# Nanobody substitutions against inorganic diphosphatase

The target is inorganic diphosphatase, the enzyme that hydrolyses pyrophosphate to phosphate. The site is a surface made mostly of strands and loops, where hydrophobic side chains lie among charged ones.

Target sequence: MKNEIFPVVIETPKGSTEKYDFDKKAGYYKLSKILPAGMIFPYDFGFIPRTKGQDGDPLDMIVISEFKSFPGCMMDCRLLGAIKAEQGRSGDKLIRNDRYLSIPVYSRNFRKLNAIEEISKSMITELEDFFINYNKAEGKIFKILGTLDRNSAIKQIKFK

Starting nanobody: EVQLVESGGGLVQAGGSLRLSCAASGFTFSNYIMDWYRQAPGKQRVVVASILSIFFANYSNSVKGRFTISRDNAKNTVYLQMNSLKPEDTAVYYCAAEHYLRSREGPDYWGQGTQVTVSS

Modelled complex:
Amino acid sequence: MKNEIFPVVIETPKGSTEKYDFDKKAGYYKLSKILPAGMIFPYDFGFIPRTKGQDGDPLDMIVISEFKSFPGCMMDCRLLGAIKAEQGRSGDKLIRNDRYLSIPVYSRNFRKLNAIEEISKSMITELEDFFINYNKAEGKIFKILGTLDRNSAIKQIKFK
Amino acid sequence: EVQLVESGGGLVQAGGSLRLSCAASGFTFSNYIMDWYRQAPGKQRVVVASILSIFFANYSNSVKGRFTISRDNAKNTVYLQMNSLKPEDTAVYYCAAEHYLRSREGPDYWGQGTQVTVSS
């Protein structure tokens, strides 16, 4: 039961047309970029603290909820699975950079959603298309490799 | 002034149990990952348990299944329940706090430590 719940720190809230990054030296969030016109983050986007992906950064998490958060908001989230992906610049070696999916433990509207397979195909496609287009706008390739169920995703999450 | 004050250490026979407590003040407790570290004689200080939220804790392989970390955010206190103690668990145990936004830099604050001695 508890092994499926992970802490998530939000960097970019649902609905944002901008992206924030934490400036460790300054001790606050700074605006890092503006998304292309018409593009918004479809859900809260953040990371799992004390994890490390192949790019050296903490693992990325999408939080599906009925509310929006704010940069630096920490919440406990129940893992559903992951979108498997590789990322990199055109011509470079791509590295694994999956997008984990979760729901806040306090969600009322989504509390019965238990698996990534229960998420509508159209919603998964919209998330995939968002990240493909978001990365393309930065000169990067985001290649979809499929999905992972919860148990497979848990085995990939390594804490440092 | 930030303070982390450990208590509950002492001498115990192998197979016994101890519960350590760490009372925190001077910072917003719920914004911090709380850790227990230990330092055995002649060894480097190493993390043994971390609690990132009331739902999520992580353990070193040497203590997994025997130690349980927990936190009470209302009391600003973190605990370490140590069961099935072994002589190898003999060490000074330190409470530590790390802001979750800075989780790559290591702890921001340390307690003074409490001695745990496990006799064979």

Numbering is sequential along each chain and follows no antibody scheme. Every structure and binding outcome here comes from prediction, not measurement.

In the starting model, binder I33, D35, S50 and E98 surround target R50. CDR2 also covers target I5, F6, P7, D76 and F159, while CDR3 reaches target V9, F22, K24, Y29 and M74. Each variant is built on and compared with the reference, the best design so far.

## 1. F56D and R104Q

When F56D and R104Q are introduced, the predicted complex is far weaker. No reliable pose emerges. In the reference, CDR2 residue F56 lies against target F6, P7 and F159, a nonpolar patch that probably suits aspartate poorly, although the effect of R104Q in CDR3 cannot be separated.

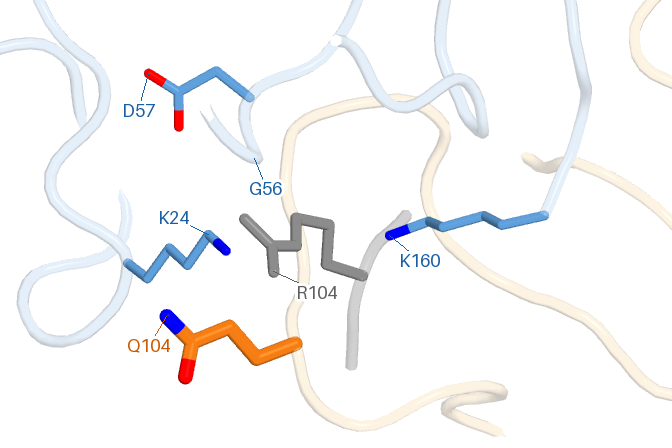
R104Q with the variant laid onto the reference pose, showing the old side chain in gray, the new in orange, and target K24, G56, D57 and K160 in blue. These views use one predicted model apiece and draw its polar contacts as dashes; the text counts only contacts that most of the models share.

## 2. S50V and R102L

Carrying S50V and R102L, the binder is predicted to bind far worse than the reference. Its placement becomes uncertain. Valine cannot make the hydrogen bond from CDR2 residue S50 to target R50. This seems the likelier cost, since R102 in CDR3 only grazes target F22 and G27.

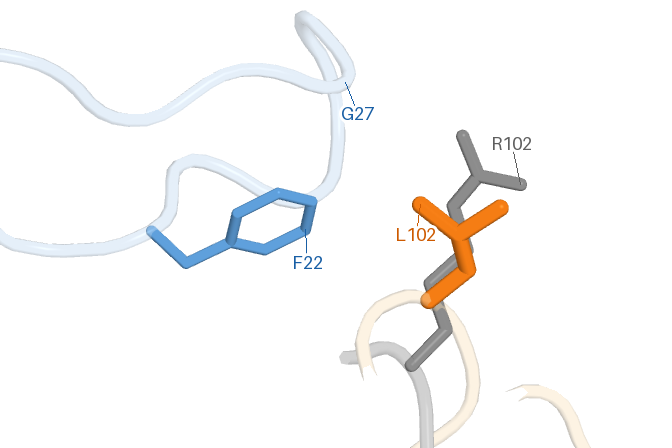
R102L beside target F22 and G27.

## 3. R104G

In silico, R104G should raise affinity for the target. The CDR3 arginine hydrogen-bonds to the backbone of target G56 but sits near the like charge of target K24. Glycine makes no lasting contact, while binder S103 gains hydrogen bonds to target K24 and the R50 backbone. Reduced repulsion and a better-seated loop may both contribute. This variant becomes the reference.

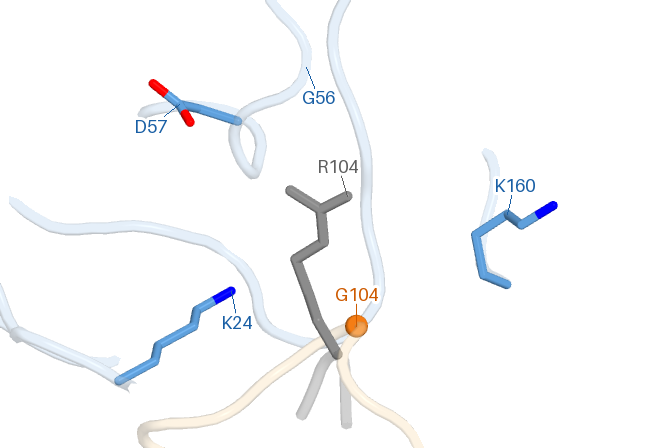
R104G with target K24, G56, D57 and K160.

## 4. I33D and L101A

Together, I33D and L101A greatly weaken predicted binding. The variant has no dependable pose. Aspartate replaces a nonpolar CDR1 side chain resting on target R50, and alanine shortens the CDR3 leucine that meets target F22 and Y29. Lost packing at either position could be responsible.

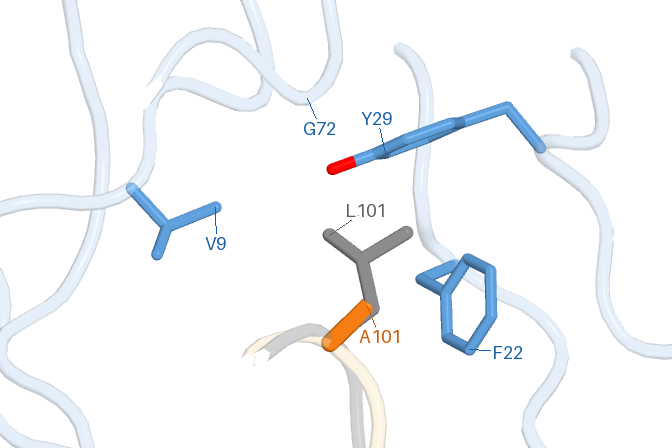
L101A, laid onto the reference pose, with target V9, F22, Y29 and G72.

## 5. N58R and E105S

The computed result for N58R and E105S is improved binding. In CDR2, N58 hardly reaches target F159 in the reference, whereas arginine lies against it, possibly in a cation–π interaction. In CDR3, serine gives up the salt bridge from E105 to target K24, so that bridge appears dispensable here. Neither effect is isolated, and both substitutions are carried forward.

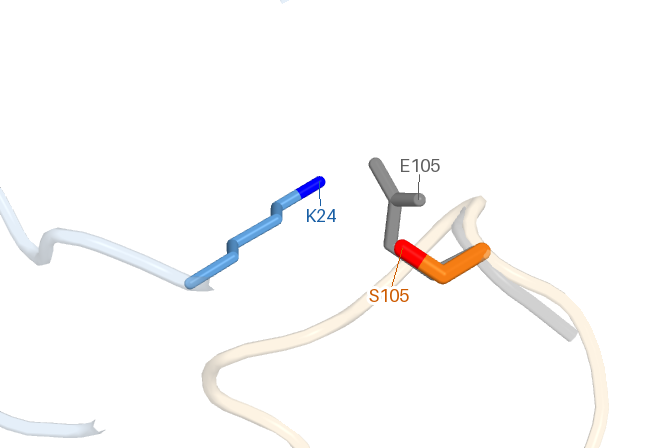
E105S beside target K24.

## 6. I33F and A57R

When introduced into this binder, I33F and A57R greatly improve predicted binding. Where I33 meets only target R50, phenylalanine spans P49, R50 and M74. CDR2 position 57 loses its contact with target M1 and finds no steady replacement. Binder F55 gains target V105, while binder L52 leaves F159. The ring's broader packing is the likeliest explanation, though it is not tested alone. Both substitutions enter the reference.

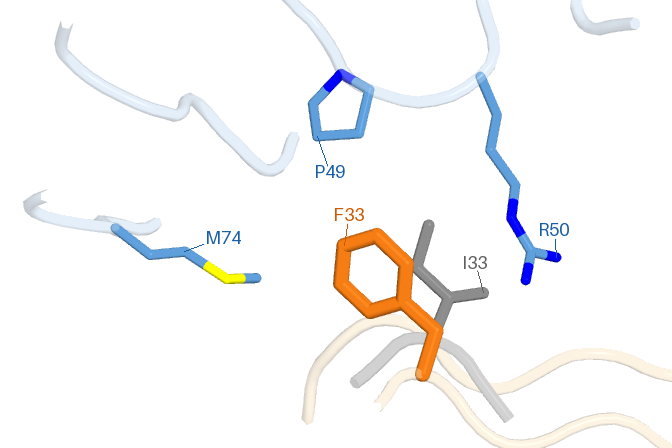
I33F with target P49, R50 and M74.

## 7. S53T and E98I

With S53T and E98I, the modelled complex is far weaker. CDR2 position 53 loses its hydrogen bond to target D76, and CDR3 position 98 loses its salt bridge to target R50. Binder F33 and L52 also lose packing. Threonine retains a hydroxyl, but its branch may hinder the geometry that serine adopts.

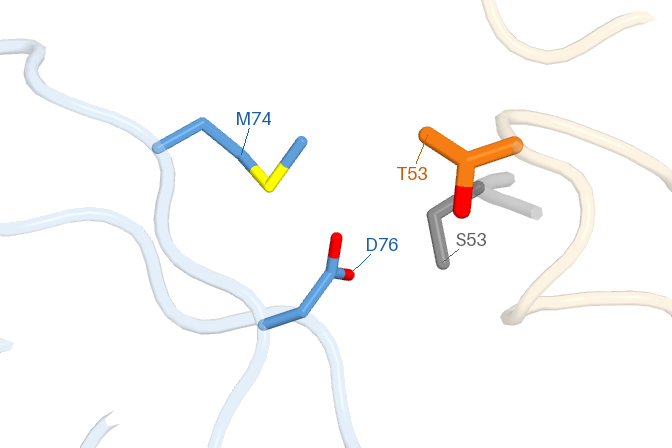
S53T beside target M74 and D76.

## 8. R58G and S103E

Carrying R58G and S103E, the binder is expected to bind far worse than the reference. Glycine nearly abandons target F159, while glutamate in CDR3 keeps serine's contacts with target K24, P49 and R50. Nearby packing shifts, and binder S53 loses its bond to target D76, suggesting a disturbed CDR2.

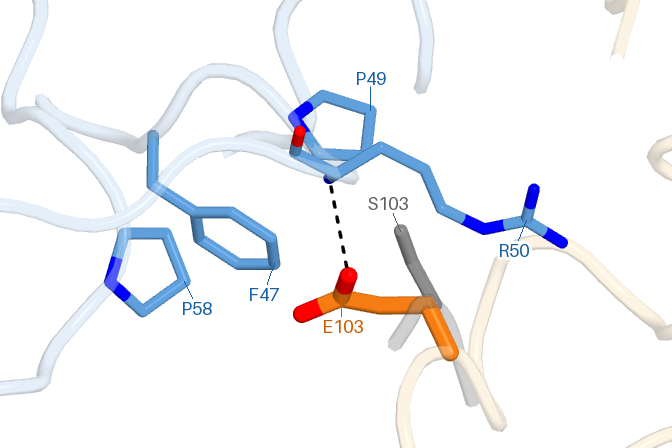
S103E with target F47, P49, R50 and P58.

## 9. L101F and R102D

By calculation, L101F and R102D should lower affinity. Phenylalanine adds target V9, E11 and G72 to leucine's contacts, and aspartate forms a salt bridge with target K24. However, binder S103 loses its hydrogen bond to K24, and binder F33 leaves target M74. These losses may outweigh the added contacts.

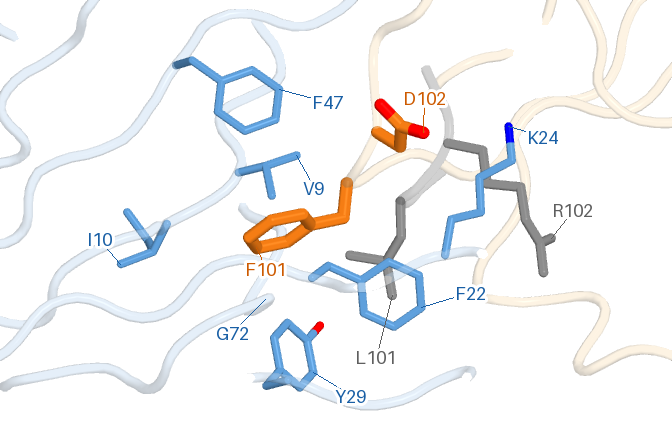
L101F and R102D with target residues including V9, F22, K24, Y29 and G72.

## 10. F33D and L101F

F33D and L101F in the binder sharply weaken predicted binding. No trustworthy pose remains. Aspartate removes the ring covering target P49, R50 and M74. Since variant 9 keeps a pose with L101F, F33D is the likelier cause, even though a negative charge might seem to suit target R50.

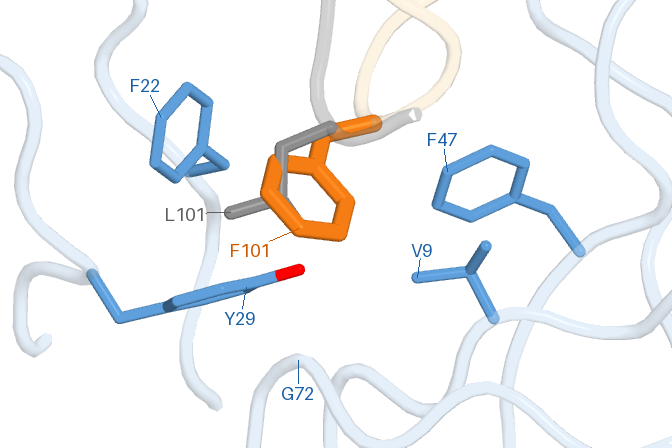
L101F with target V9, F22, Y29, F47 and G72.

## 11. L52A and L101A

For L52A and L101A, the prediction is poorer binding. Binder A52 loses target R50 and only brushes P7, while binder A101 keeps target F22 but loses Y29. Binder Y100 and S103 each lose a hydrogen bond as well. The alanines probably leave space that the leucines fill.

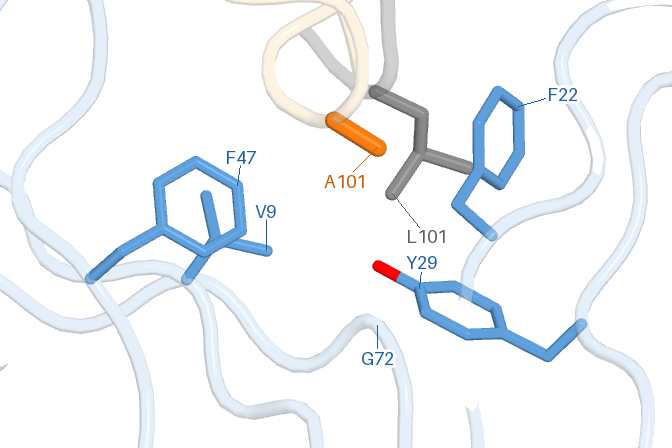
L101A with target V9, F22, Y29, F47 and G72.

## 12. D35Y

Introduced alone, D35Y severely impairs modelled binding. In CDR1, tyrosine trades the salt bridge with target R50 for a hydrogen bond and packing. Binder S50 and L52 both lose R50, and binder F33 loses target M74. A small, negatively charged side chain appears to fit here better than a bulky neutral one.

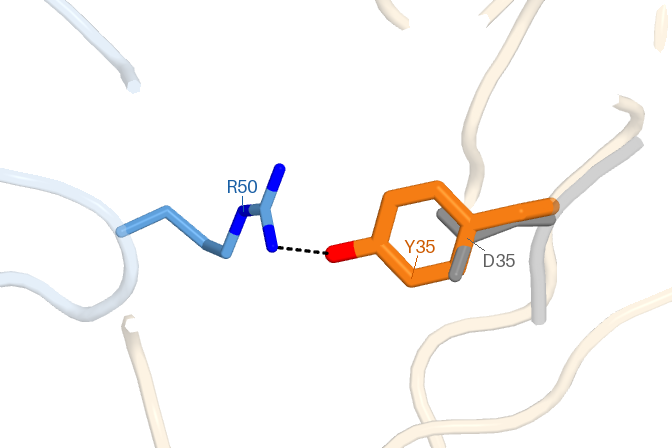
D35Y beside target R50.

## 13. L52V and R58M

When L52V and R58M are introduced, the computed complex is far weaker. Valine still meets target P7 but lacks leucine's contact with target R50. Methionine stays against target F159, without arginine's charge. These modest contact changes do not explain so large a drop.

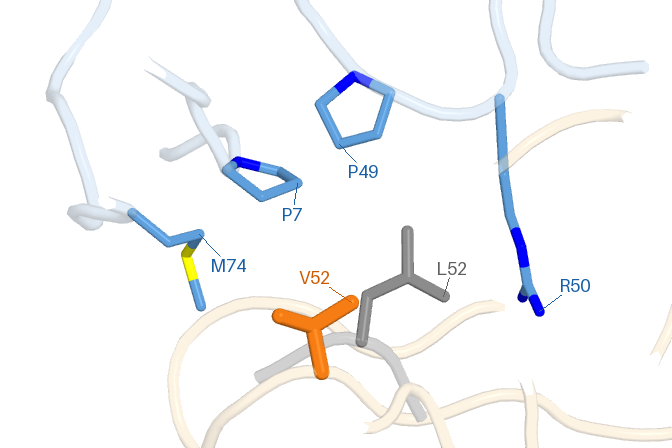
L52V with target P7, P49, R50 and M74.

## 14. S103N

Carrying S103N, the binder is predicted to bind much like the reference. Asparagine preserves the contacts with target K24, P49 and R50 and adds F47. The bond to K24 uses the binder's backbone, which may help explain why it survives. The reference keeps serine.

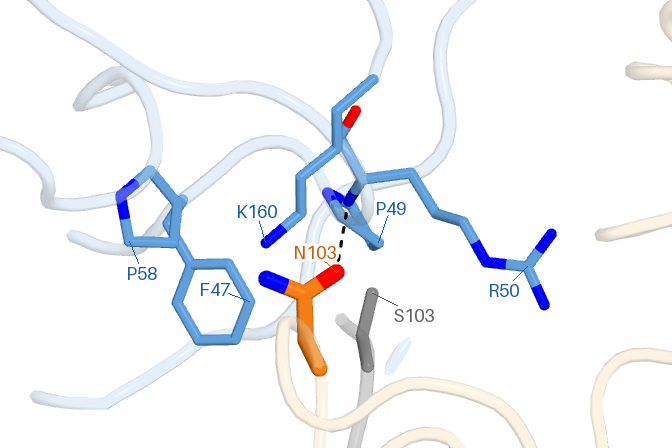
S103N with target F47, P49, R50, P58 and K160.

## 15. D35P and R58K

In silico, D35P and R58K should lower affinity greatly. Proline touches target R50 but cannot form the salt bridge, and binder S50 loses its hydrogen bond to the same arginine. Lysine retains target F159 and adds a salt bridge to target E4. Variant 12 suggests that losing D35 accounts for much of the cost.

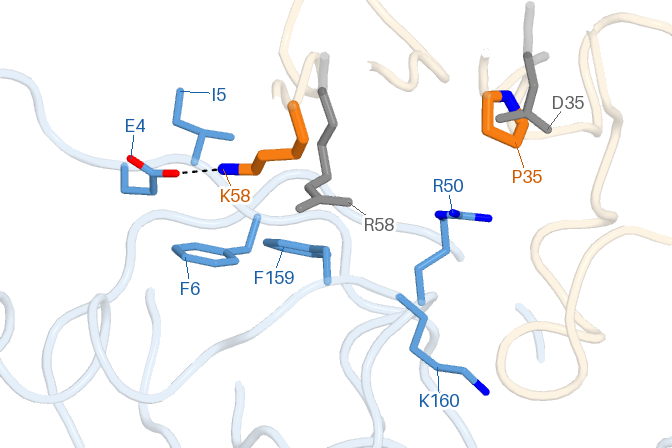
R58K and D35P with target E4, I5, F6, R50, F159 and K160.

## 16. L52A and R58E

Together, L52A and R58E strongly weaken predicted binding. Alanine keeps target P7 but loses R50, glutamate still lies against target F159, and binder F33 loses target M74. The drop exceeds that of variant 11, which shares L52A, hinting that charge reversal at binder position 58 is costly.

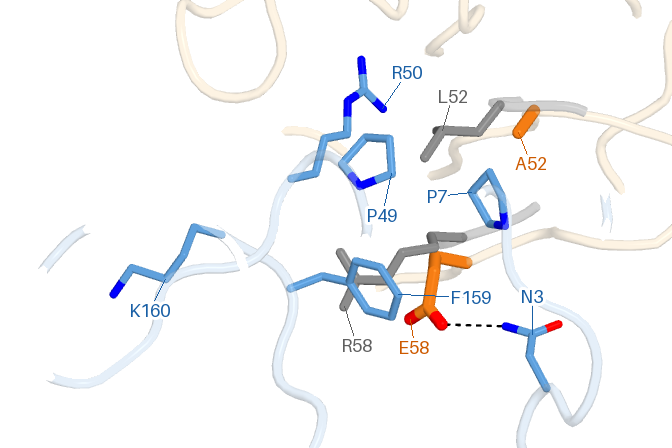
L52A and R58E with target N3, P7, P49, R50, F159 and K160.

## 17. F33I and F56N

In this binder, F33I and F56N are expected to impair binding. Isoleucine retains only target R50. Asparagine exchanges packing against target F6, P7 and F159 for a hydrogen bond to the I5 backbone. Binder Y100 also loses target V9 and its bond to G72. New contacts elsewhere apparently fail to compensate for the two rings.

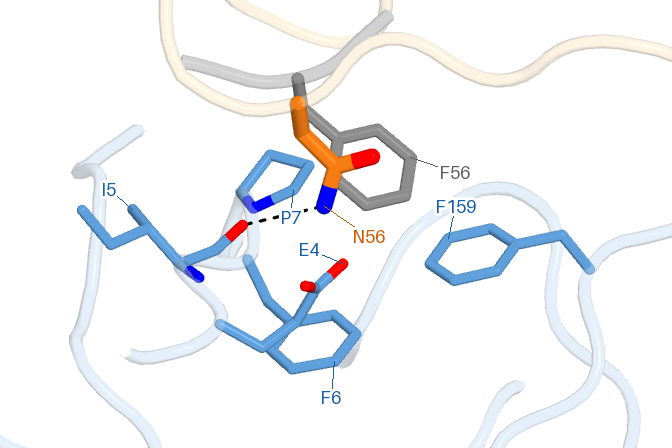
F56N with target E4, I5, F6, P7 and F159.

## What the predictions favor

The best design is variant 6, which carries I33F, A57R, N58R, R104G and E105S. It has a confidently modelled interface and is predicted to bind far better than the start.

Final nanobody: EVQLVESGGGLVQAGGSLRLSCAASGFTFSNYFMDWYRQAPGKQRVVVASILSIFFRRYSNSVKGRFTISRDNAKNTVYLQMNSLKPEDTAVYYCAAEHYLRSGSGPDYWGQGTQVTVSS

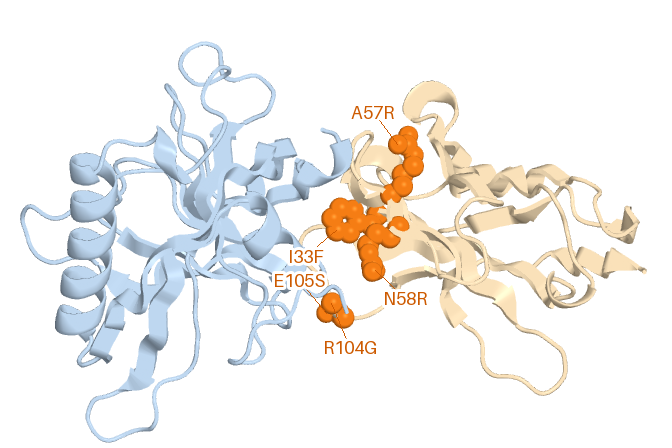
The final complex, with the target in pale blue, the binder in pale orange and side chains that differ from the start as orange spheres.

The predictions favor enclosing target R50 with acidic side chains at binder positions 35 and 98, a small hydroxyl at 50 and an aromatic ring at 33. Around this center, they favor hydrophobic cover from binder L52, F56 and L101, serine at 53 facing target D76, and arginine at 58 against target F159. Binder F55 and Y100 add aromatic packing but are never varied. Glycine is preferred to arginine at binder position 104, and 103 accepts serine or asparagine.

Most of these preferences rest on paired substitutions, so individual contributions remain inferred. The predictions argue against replacing binder D35, putting aspartate at 33 or 56, shortening the leucines at 52 and 101, and adding contacts at the expense of existing hydrogen bonds and packing.